Sequential Side-Chain Swaps in a Minibinder against a PAC Domain-Containing Protein

The most distinctive residue of the site was an arginine, a positive charge on a helix of the target that otherwise offered mostly hydrophobic side chains. The target was a PAC domain-containing protein from Bilateria, and the sequence used may represent one domain of it. The binder was a helical minibinder of 91 residues. Every structure and every outcome below was computed; no binder was made or tested in the laboratory.

Target sequence: MAGGRRGLVAPQNTFLENIVRRSNDTNFVLGNAQIVDWPIVYSNDGFCKLSGYHRAEVMQKSSTCSFMYGELTDKETGGKVQQTFENYEMNSFEILMYKKNRMPVWFFVKIAPIRNEQDKVVLFLCTFSDITAFKQPIEDDSVKGWRDTEF

Starting binder sequence: MSEEDKQILIRLSRELIEAIKNGEDSKEYQSELFDALSESKHKVPPDDHELNFQISHVQAVIIVLAMFGQANWIKRFLIEALEELIKMLEQ

A model of the two together, with the target as the first chain:
């Protein structure tokens, strides 16, 4: 039954299949830029692994990924993310969000509008990297405790 | 990242841009650059966030281009991403 499947990993498309197989260290979603709230129309395996959500869970949600916001997510940054989509801009953000298991993670997010031949924005490409290891904690009394914690 | 490593990525990026601009089948160039970018990730300083992210962005664009059957409008977007990568590597 796999032969009737149309999509990203088709057995007869050797190049696409090879690139997708090699893409485990990239994390991205595509949003439909022409539909209100820019719903996710594709999420690669890297994003699913990074976020802890299955592909079916993220499809149709906003490509802003505001469903991953939580208590410690900076509201001003979330507002700038929203503005970036509303204005069809390319922009990047460091933003604290939550995996499905509620683990807080610092993400670097790059939002890029993709335009068609008529110069209309048709997609948003959103790429994600976990930058938690690079966020420096407050160094006051924590030098005595947390600097020696995990690793 | 060594200067030699940077020059490899710059050369492969320019070859890909030229293949696209010349109307050539660029899939082999896309594959070669994709692999070189994957190899480079462990050579980029971990705190060089912008370069690391641009590398991943170019790889994502190559994947999207493959998904959309090598559509010309995505090739233009790829060229823009490659030019930004070259700019970062030359700094």
């Amino acid at each position: 039954m796999a032969g009737g499947r149309r999509g990203l990993v088709a057995p007869q498309n050797t190049f696409l299949e090879n690139i997708v197989r090699r893409s485990n260290d990239t994390n991205f979603v595509l949003g439909n830029a022409q539909i209100v709230d820019w719903p996710i129309v594709y999420s690669n395996d890297g994003f699913c692994k990074l976020s802890g959500y299955h592909r079916a869970e993220v499809m149709q949600k906003s490509s802003t990924c505001s469903f991953m916001y939580g208590e410690l997510t900076d509201k001003e940054t979330g507002g700038k993310v929203q503005q970036t989509f509303e204005n069809y801009e390319m922009n990047s953000f460091e933003i604290l969000m939550y995996k499905k298991n509620r683990m807080p993670v610092w993400f670097f997010v790059k939002i890029a509008p993709i335009r068609n031949e008529q110069d209309k924005v048709v997609l948003f490409l959103c790429t994600f990297s976990d930058i938690t290891a690079f966020k420096q904690p407050i160094e006051d009394d924590s030098v005595k405790g947390w600097r020696d914690t995990e690793f | 990242m060594s200067e030699e490593d940077k020059q490899i990525l710059i050369r492969l990026s320019r070859e890909l841009i030229e293949a696209i601009k010349n109307g050539e089948d660029s899939k082999e160039y896309q594959s070669e650059l994709f692999d070189a970018l994957s190899e480079s990730k462990h050579k980029v300083p971990p705190d060089d966030h912008e370069l690391n992210f641009q590398i991943s962005h170019v790889q994502a664009v190559i994947i999207v281009l493959a998904m959309f059957g090598q559509a010309n409008w995505i090739k233009r977007f790829l060229i823009e991403a490659l030019e930004e990568l070259i700019k970062m590597l030359e700094q």

The arginine was Arg22 of the target. In the starting model, Asp35 of the binder formed a salt bridge with it and Ser31 hydrogen-bonded to it. Binder helix 2 also covered Phe15 and Ile19 of the target, helix 3 crossed its strands near Phe28, Phe108 and Leu125, and helix 4 set Trp73 and Phe77 near Ile114. Each candidate carried one or more swaps and was compared with the template, the best design up to that point.

1. The first candidate combined Pro46 to Ile in a loop, Ala60 to Val in helix 3 and Trp73 to Val in helix 4. Owing to these swaps, the complex was predicted to weaken, and the template was retained. Trp73 had covered the target's Ile114, Asn116, Glu117, Val122 and Leu123, whereas Val73 kept only Asn116. Ile46 still met Phe134, and Val60 gained Thr26 and Thr127. The lost aromatic surface at position 73 may have contributed, although the swaps were not separated.

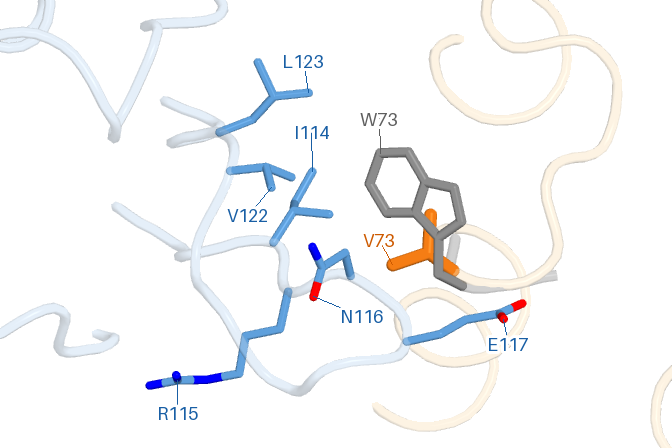
Close-up of Trp73 to Val, with the old side chain in gray, the new one in orange and the target's residues, including Ile114, Asn116 and Leu123, in blue. Only one of the repeated predictions is pictured each time, with dashes for its possible hydrogen bonds; the text counts only contacts that most of the models share.

2. The second candidate carried Lys27 to Glu in helix 2, Ile62 to Leu in helix 3 and Phe77 to Val in helix 4. Set against the template, its predicted binding was found to be far inferior, and it was not carried forward. Phe77 had lain against the target's Met90, Ala112 and Ile114; Val77 only grazed Ile114 and Arg115. Glu27 stayed on Phe15, while Leu62 lost a contact with Ile19 that had been marginal already. The smaller, non-aromatic residue at position 77 was a plausible contributor, but not an isolated one.

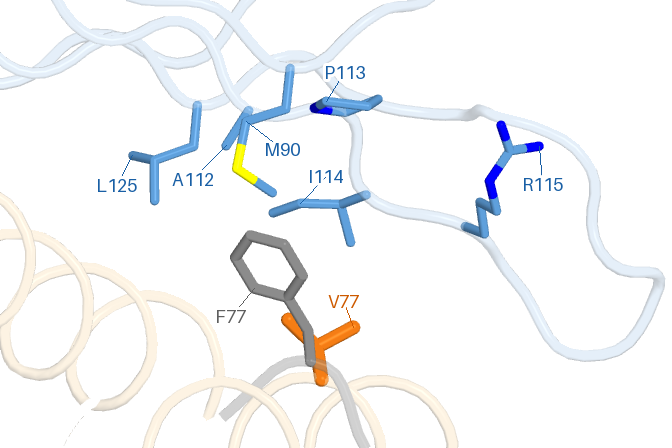
Close-up of Phe77 to Val, with the target's Met90, Ala112 and Ile114 among the residues drawn.

3. The third candidate changed Gln30 to Tyr in helix 2, and His49 to Ile and Ile63 to Leu in helix 3. The predicted effect on the binder's hold on the target was a much looser grip, so the template stood. Tyr30 remained on Phe15 of the target, and Leu63 kept Ile19, Ser23 and Phe28. Ile49 exchanged Phe134 for Phe108. Contacts so largely preserved did not explain a loss of this size.

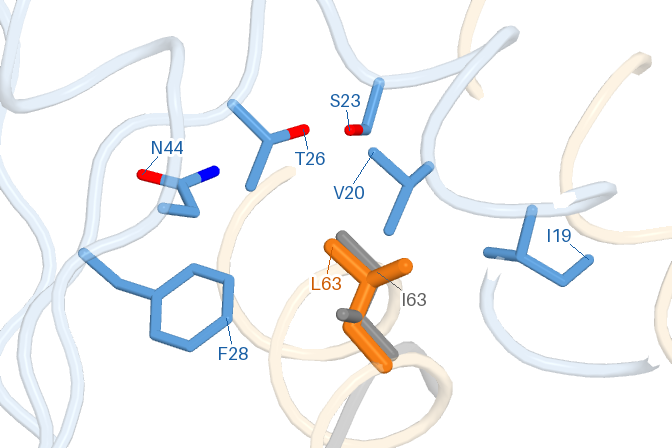
Close-up of Ile63 to Leu, with the target's Ile19, Ser23 and Phe28 among the residues drawn.

4. The fourth candidate made a single swap, Phe34 to Leu in helix 2. Owing to it, the complex was predicted to strengthen, and this design became the template. Phe34 had packed on the target's Ile19, Arg22 and Ser23; Leu34 kept the first two. Nearby, Ser38 gained a hydrogen bond to Asp25 and the backbone of Ser56 gained one to Thr26, while Lys41 lost its salt bridge with Asp25. A compact aliphatic side chain probably suited Ile19 without needing the aromatic ring.

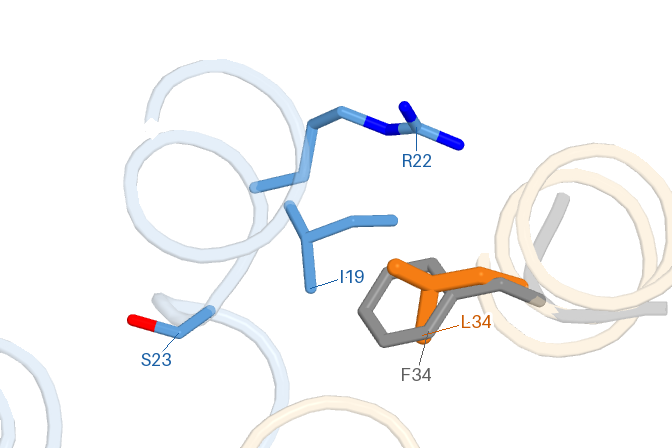
Close-up of Phe34 to Leu, with the target's Ile19, Arg22 and Ser23 drawn.

5. The fifth candidate replaced Ser31 with Ile in helix 2. Set against the template, its predicted binding was indistinguishable, and the template was kept. Ser31 had hydrogen-bonded to the target's Arg22 through both its backbone and its side chain. Ile31 gave up both bonds and packed on Phe15 and Arg22 instead. New hydrophobic contact with Phe15 may have offset the lost polar ones.

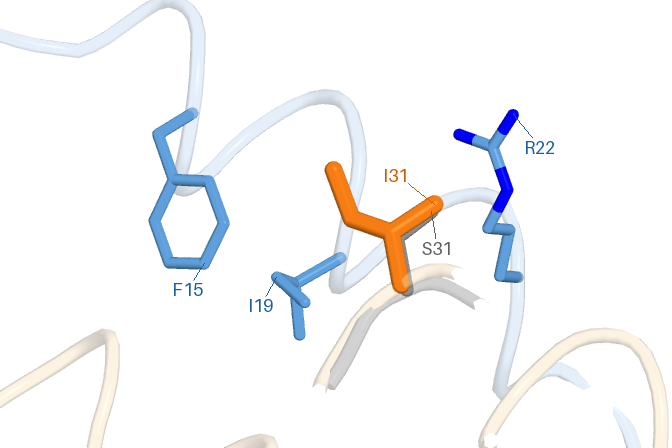
Close-up of Ser31 to Ile, with the target's Phe15, Ile19 and Arg22 drawn.

6. The sixth candidate combined Asp47 to Glu in a loop with Phe53 to Ile and Ile63 to Val in helix 3. The predicted effect on the binder's hold was a tighter one, and all three swaps entered the template. Glu47 settled on the target's Phe134, which Asp47 had hardly reached. Ile53 kept Phe108, gave up Ser129 and Ile131, and gained Lys110, Thr127 and Phe128. Val63 retained Ile19 and Phe28 but not Ser23. The longer side chain at 47 may have helped, but the gain belonged to the set and could not be assigned to one member.

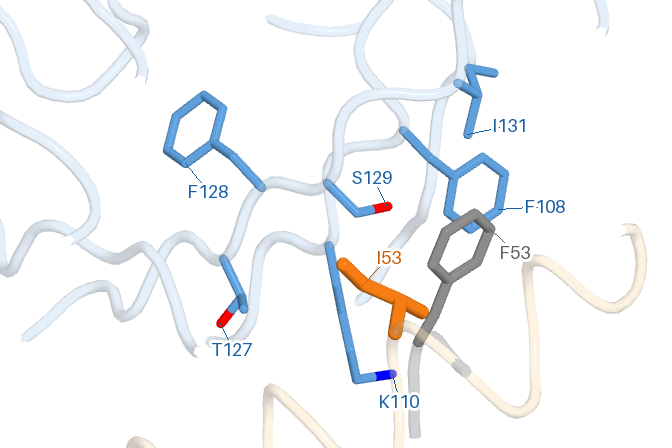
Close-up of Phe53 to Ile, with the target's Phe108, Lys110, Thr127 and Phe128 among the residues drawn.

7. The seventh candidate carried Lys27 to Glu in helix 2, Ala60 to Leu in helix 3 and Gln70 to Ile in a loop. Owing to these swaps, the complex was predicted to weaken severely, and the template was unchanged. Leu60 kept the target's Phe28 and Leu125 and added Thr26 and Thr127, yet hydrogen bonds from Ser31, Ser38 and Ser56 to the target disappeared. Glu27 still met Phe15; Ile70 met nothing steadily. Added bulk at position 60 may have disturbed the fit around it.

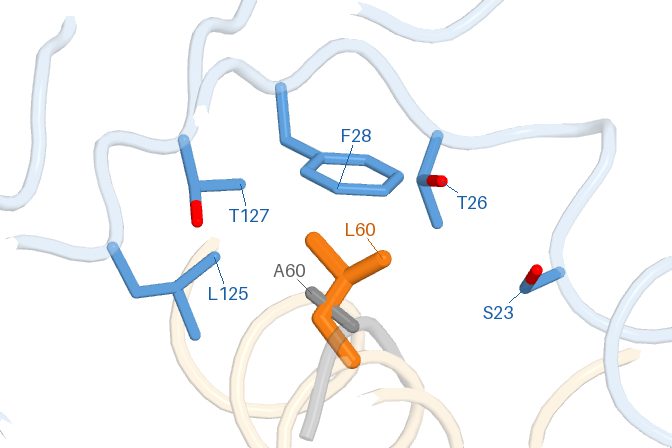
Close-up of Ala60 to Leu, with the target's Thr26, Phe28, Leu125 and Thr127 among the residues drawn.

8. The eighth candidate changed Gln30 to Tyr in helix 2, Glu47 to Met in a loop and His49 to Leu in helix 3. Set against the template, its predicted binding was about equal, and it was not adopted. Tyr30 packed on the target's Phe15, and Met47 stayed on Phe134. Leu49 kept Phe108 and Ile131 but exchanged Phe134 for Glu94. Ser31 lost its hydrogen bonds to Arg22. The added hydrophobic surface may have balanced that polar loss.

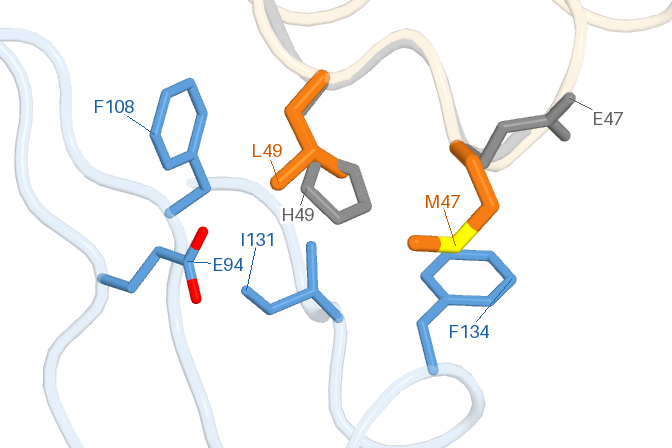
Close-up of Glu47 to Met and His49 to Leu, with the target's Glu94, Phe108, Ile131 and Phe134 drawn.

9. The ninth candidate combined Lys41 to Arg in helix 2 with Ala60 to Pro and Ile62 to Thr in helix 3. The predicted effect was a looser hold, and the template remained. Arg41 formed a salt bridge with the target's Asp25, replacing a hydrogen bond from Lys41 to that residue's backbone. Pro60 kept Phe28 and Leu125, while Thr62 largely lost Ile19. Proline fits poorly within a helix, which may have contributed, though the three swaps were not tested apart.

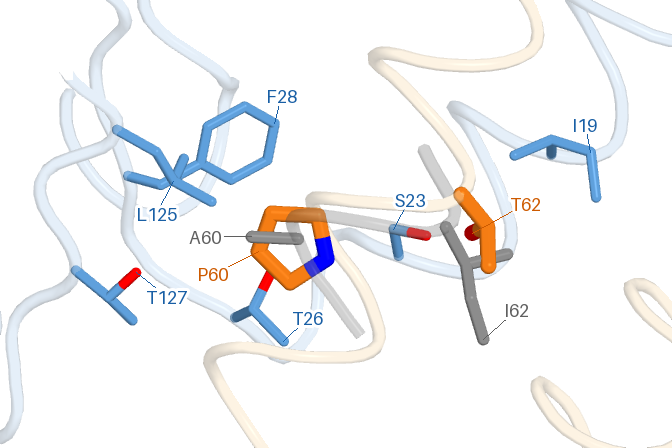
Close-up of Ala60 to Pro and Ile62 to Thr, with the target's Ile19, Thr26, Phe28 and Leu125 among the residues drawn.

10. The tenth candidate carried Lys27 to Glu and Ser31 to Ile in helix 2, and Ser56 to Glu in helix 3. Owing to these swaps, the complex was predicted to hold much as before, and the template was kept. Glu27 stayed on the target's Phe15. Ile31 again traded its hydrogen bonds to Arg22 for packing on Phe15 and Arg22. Glu56 lost the backbone hydrogen bond to Thr26 and packed on Thr127. Here too, new packing may have compensated for lost polar contacts.

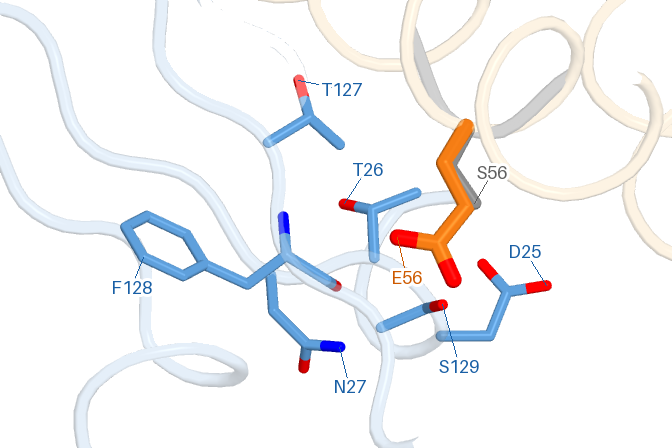
Close-up of Ser56 to Glu, with the target's Thr26 and Thr127 among the residues drawn.

11. The eleventh candidate replaced Asp35 with Asn in helix 2. Set against the template, it was predicted to bind about equally well, and the template did not change. The salt bridge to the target's Arg22 gave way to hydrogen bonds with Asn18 and Arg22. Ser31 lost its bonds to Arg22 but gained one to Asn18. A neutral polar side chain apparently sufficed beside the arginine.

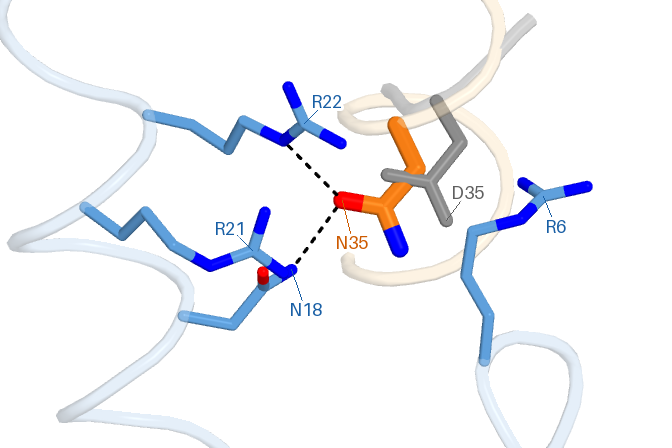
Close-up of Asp35 to Asn, with the target's Asn18 and Arg22 among the residues drawn.

12. The twelfth candidate changed Ile53 to Leu in helix 3. The predicted effect on the binder's hold was neither tighter nor looser, and Ile53 stayed in the template. Leu53 preserved every contact of Ile53, namely the target's Phe108, Lys110, Thr127 and Phe128, and added Val109. The two side chains are similar in size and greasiness, which probably explains the tie.

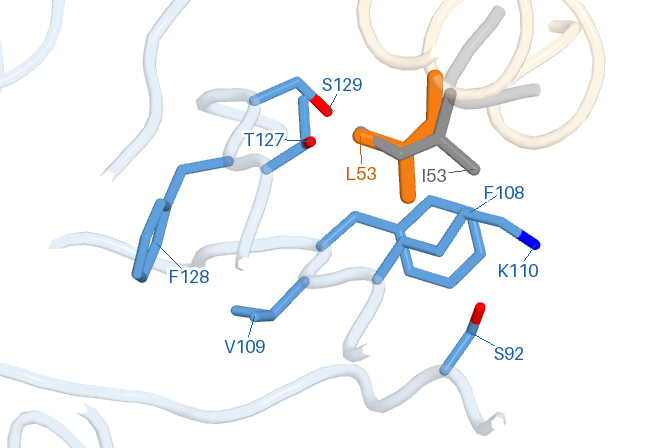
Close-up of Ile53 to Leu, with the target's Phe108, Val109, Lys110 and Phe128 among the residues drawn.

13. The thirteenth candidate combined Leu34 to Met in helix 2 with Met67 to Leu and Phe68 to Asn in helix 3. Owing to these swaps, the complex was predicted to stay about as strong, and none was carried forward. Met34 kept the target's Ile19 and Arg22, and Leu67 kept Leu16 and Tyr42. Asn68, however, lost the packing of Phe68 on Leu30 and Leu123. The contacts did not show why this loss carried no visible cost.

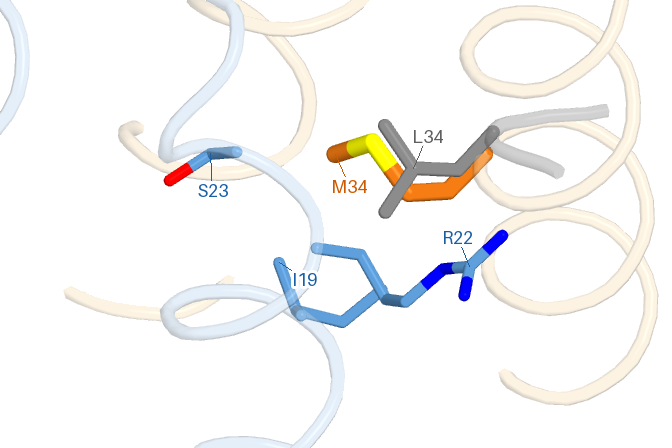
Close-up of Leu34 to Met, with the target's Ile19, Arg22 and Ser23 drawn.

14. The fourteenth candidate carried Lys27 to Met, Leu34 to Gln and Ser38 to Glu, all in helix 2. Set against the template, its predicted binding was indistinguishable, and the template was retained. Met27 stayed on the target's Phe15. Gln34 kept Ile19 and Arg22 and added a hydrogen bond to the backbone of Ile19. Glu38 bonded to the backbone of Asn24 and Asp25, but placed its negative charge close to that of Asp25. These gains may have been offset by that repulsion and by the loss of Ser31's bonds to Arg22.

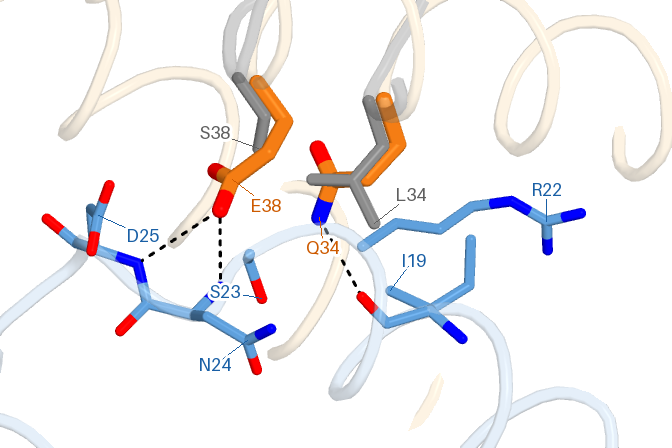
Close-up of Leu34 to Gln and Ser38 to Glu, with the target's Ile19, Arg22, Asn24 and Asp25 among the residues drawn.

15. The fifteenth candidate made one swap, Ala60 to Tyr in helix 3. The predicted effect was a far looser hold, and the template stood. Tyr60 kept the target's Phe28 and Leu125, added Thr26, Asn27 and Thr127, and hydrogen-bonded to the backbone of Asn27. Meanwhile the hydrogen bonds from the backbones of Ser31 and Ser56, and from Gln54 to Lys110, were lost. The large ring probably cost more in fit than its own contacts returned.

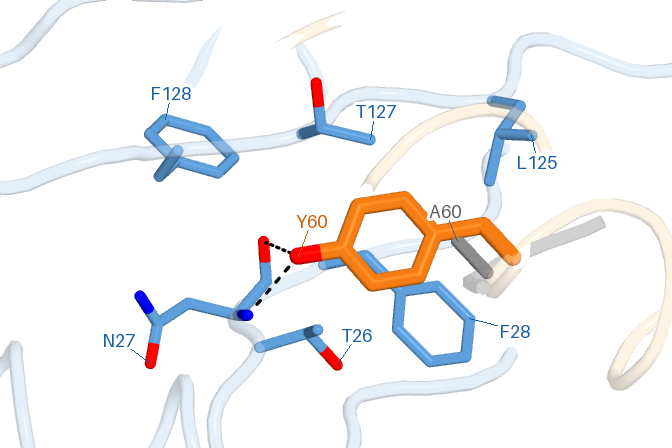
Close-up of Ala60 to Tyr, with the target's Thr26, Asn27, Phe28 and Leu125 among the residues drawn.

16. The sixteenth candidate changed Ile53 to Val in helix 3. Owing to this swap, the complex was predicted to remain about as strong, and the template was not replaced. Val53 kept the target's Phe108, Lys110 and Thr127 but no longer reached Phe128. The slightly shorter aliphatic side chain evidently preserved most of the hydrophobic contact.

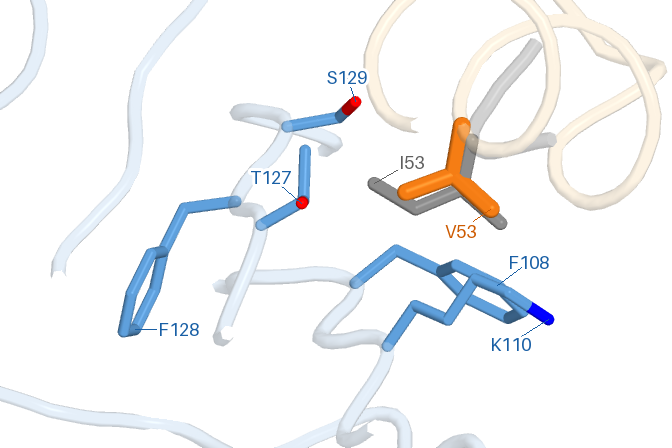
Close-up of Ile53 to Val, with the target's Phe108, Lys110, Thr127 and Phe128 among the residues drawn.

The best design was therefore the template set by the sixth candidate, which differed from the start by Phe34 to Leu, Asp47 to Glu, Phe53 to Ile and Ile63 to Val. It was predicted to bind far better than the starting design.

Final binder sequence: MSEEDKQILIRLSRELIEAIKNGEDSKEYQSELLDALSESKHKVPPEDHELNIQISHVQAVIVVLAMFGQANWIKRFLIEALEELIKMLEQ

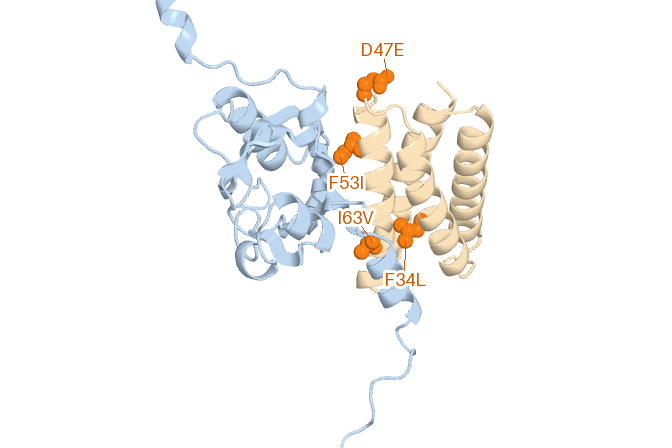
The whole final complex, with the target in pale blue, the binder in pale orange and the side chains that differ from the start as orange spheres.

Taken together, the predictions favored a binder that fitted the target's hydrophobic surface closely and kept polar groups near Arg22 and Asp25. The clearest lesson concerned position 60, facing Phe28 and Leu125: alanine was favored, tyrosine alone was strongly disfavored, and valine, leucine and proline appeared only in losing combinations. At position 34, leucine was favored over phenylalanine against Ile19, while methionine and glutamine were tolerated alongside other swaps. Position 53, over Phe108, accepted isoleucine, leucine or valine about equally.

Beside Arg22, either aspartate or asparagine served at position 35, and position 31 accepted serine or isoleucine. Position 27 met Phe15 as lysine, glutamate or methionine. On helix 4, large aromatic residues at positions 73 and 77 covered the surface around Ile114, and their replacement by valine is best avoided, though each was tested only in company. The benefits of Glu47 and Val63 likewise remained tied to the set in which they arrived. Above all, additional contacts were not a reliable guide: at position 60, larger side chains touched more of the target and were still predicted to bind worse.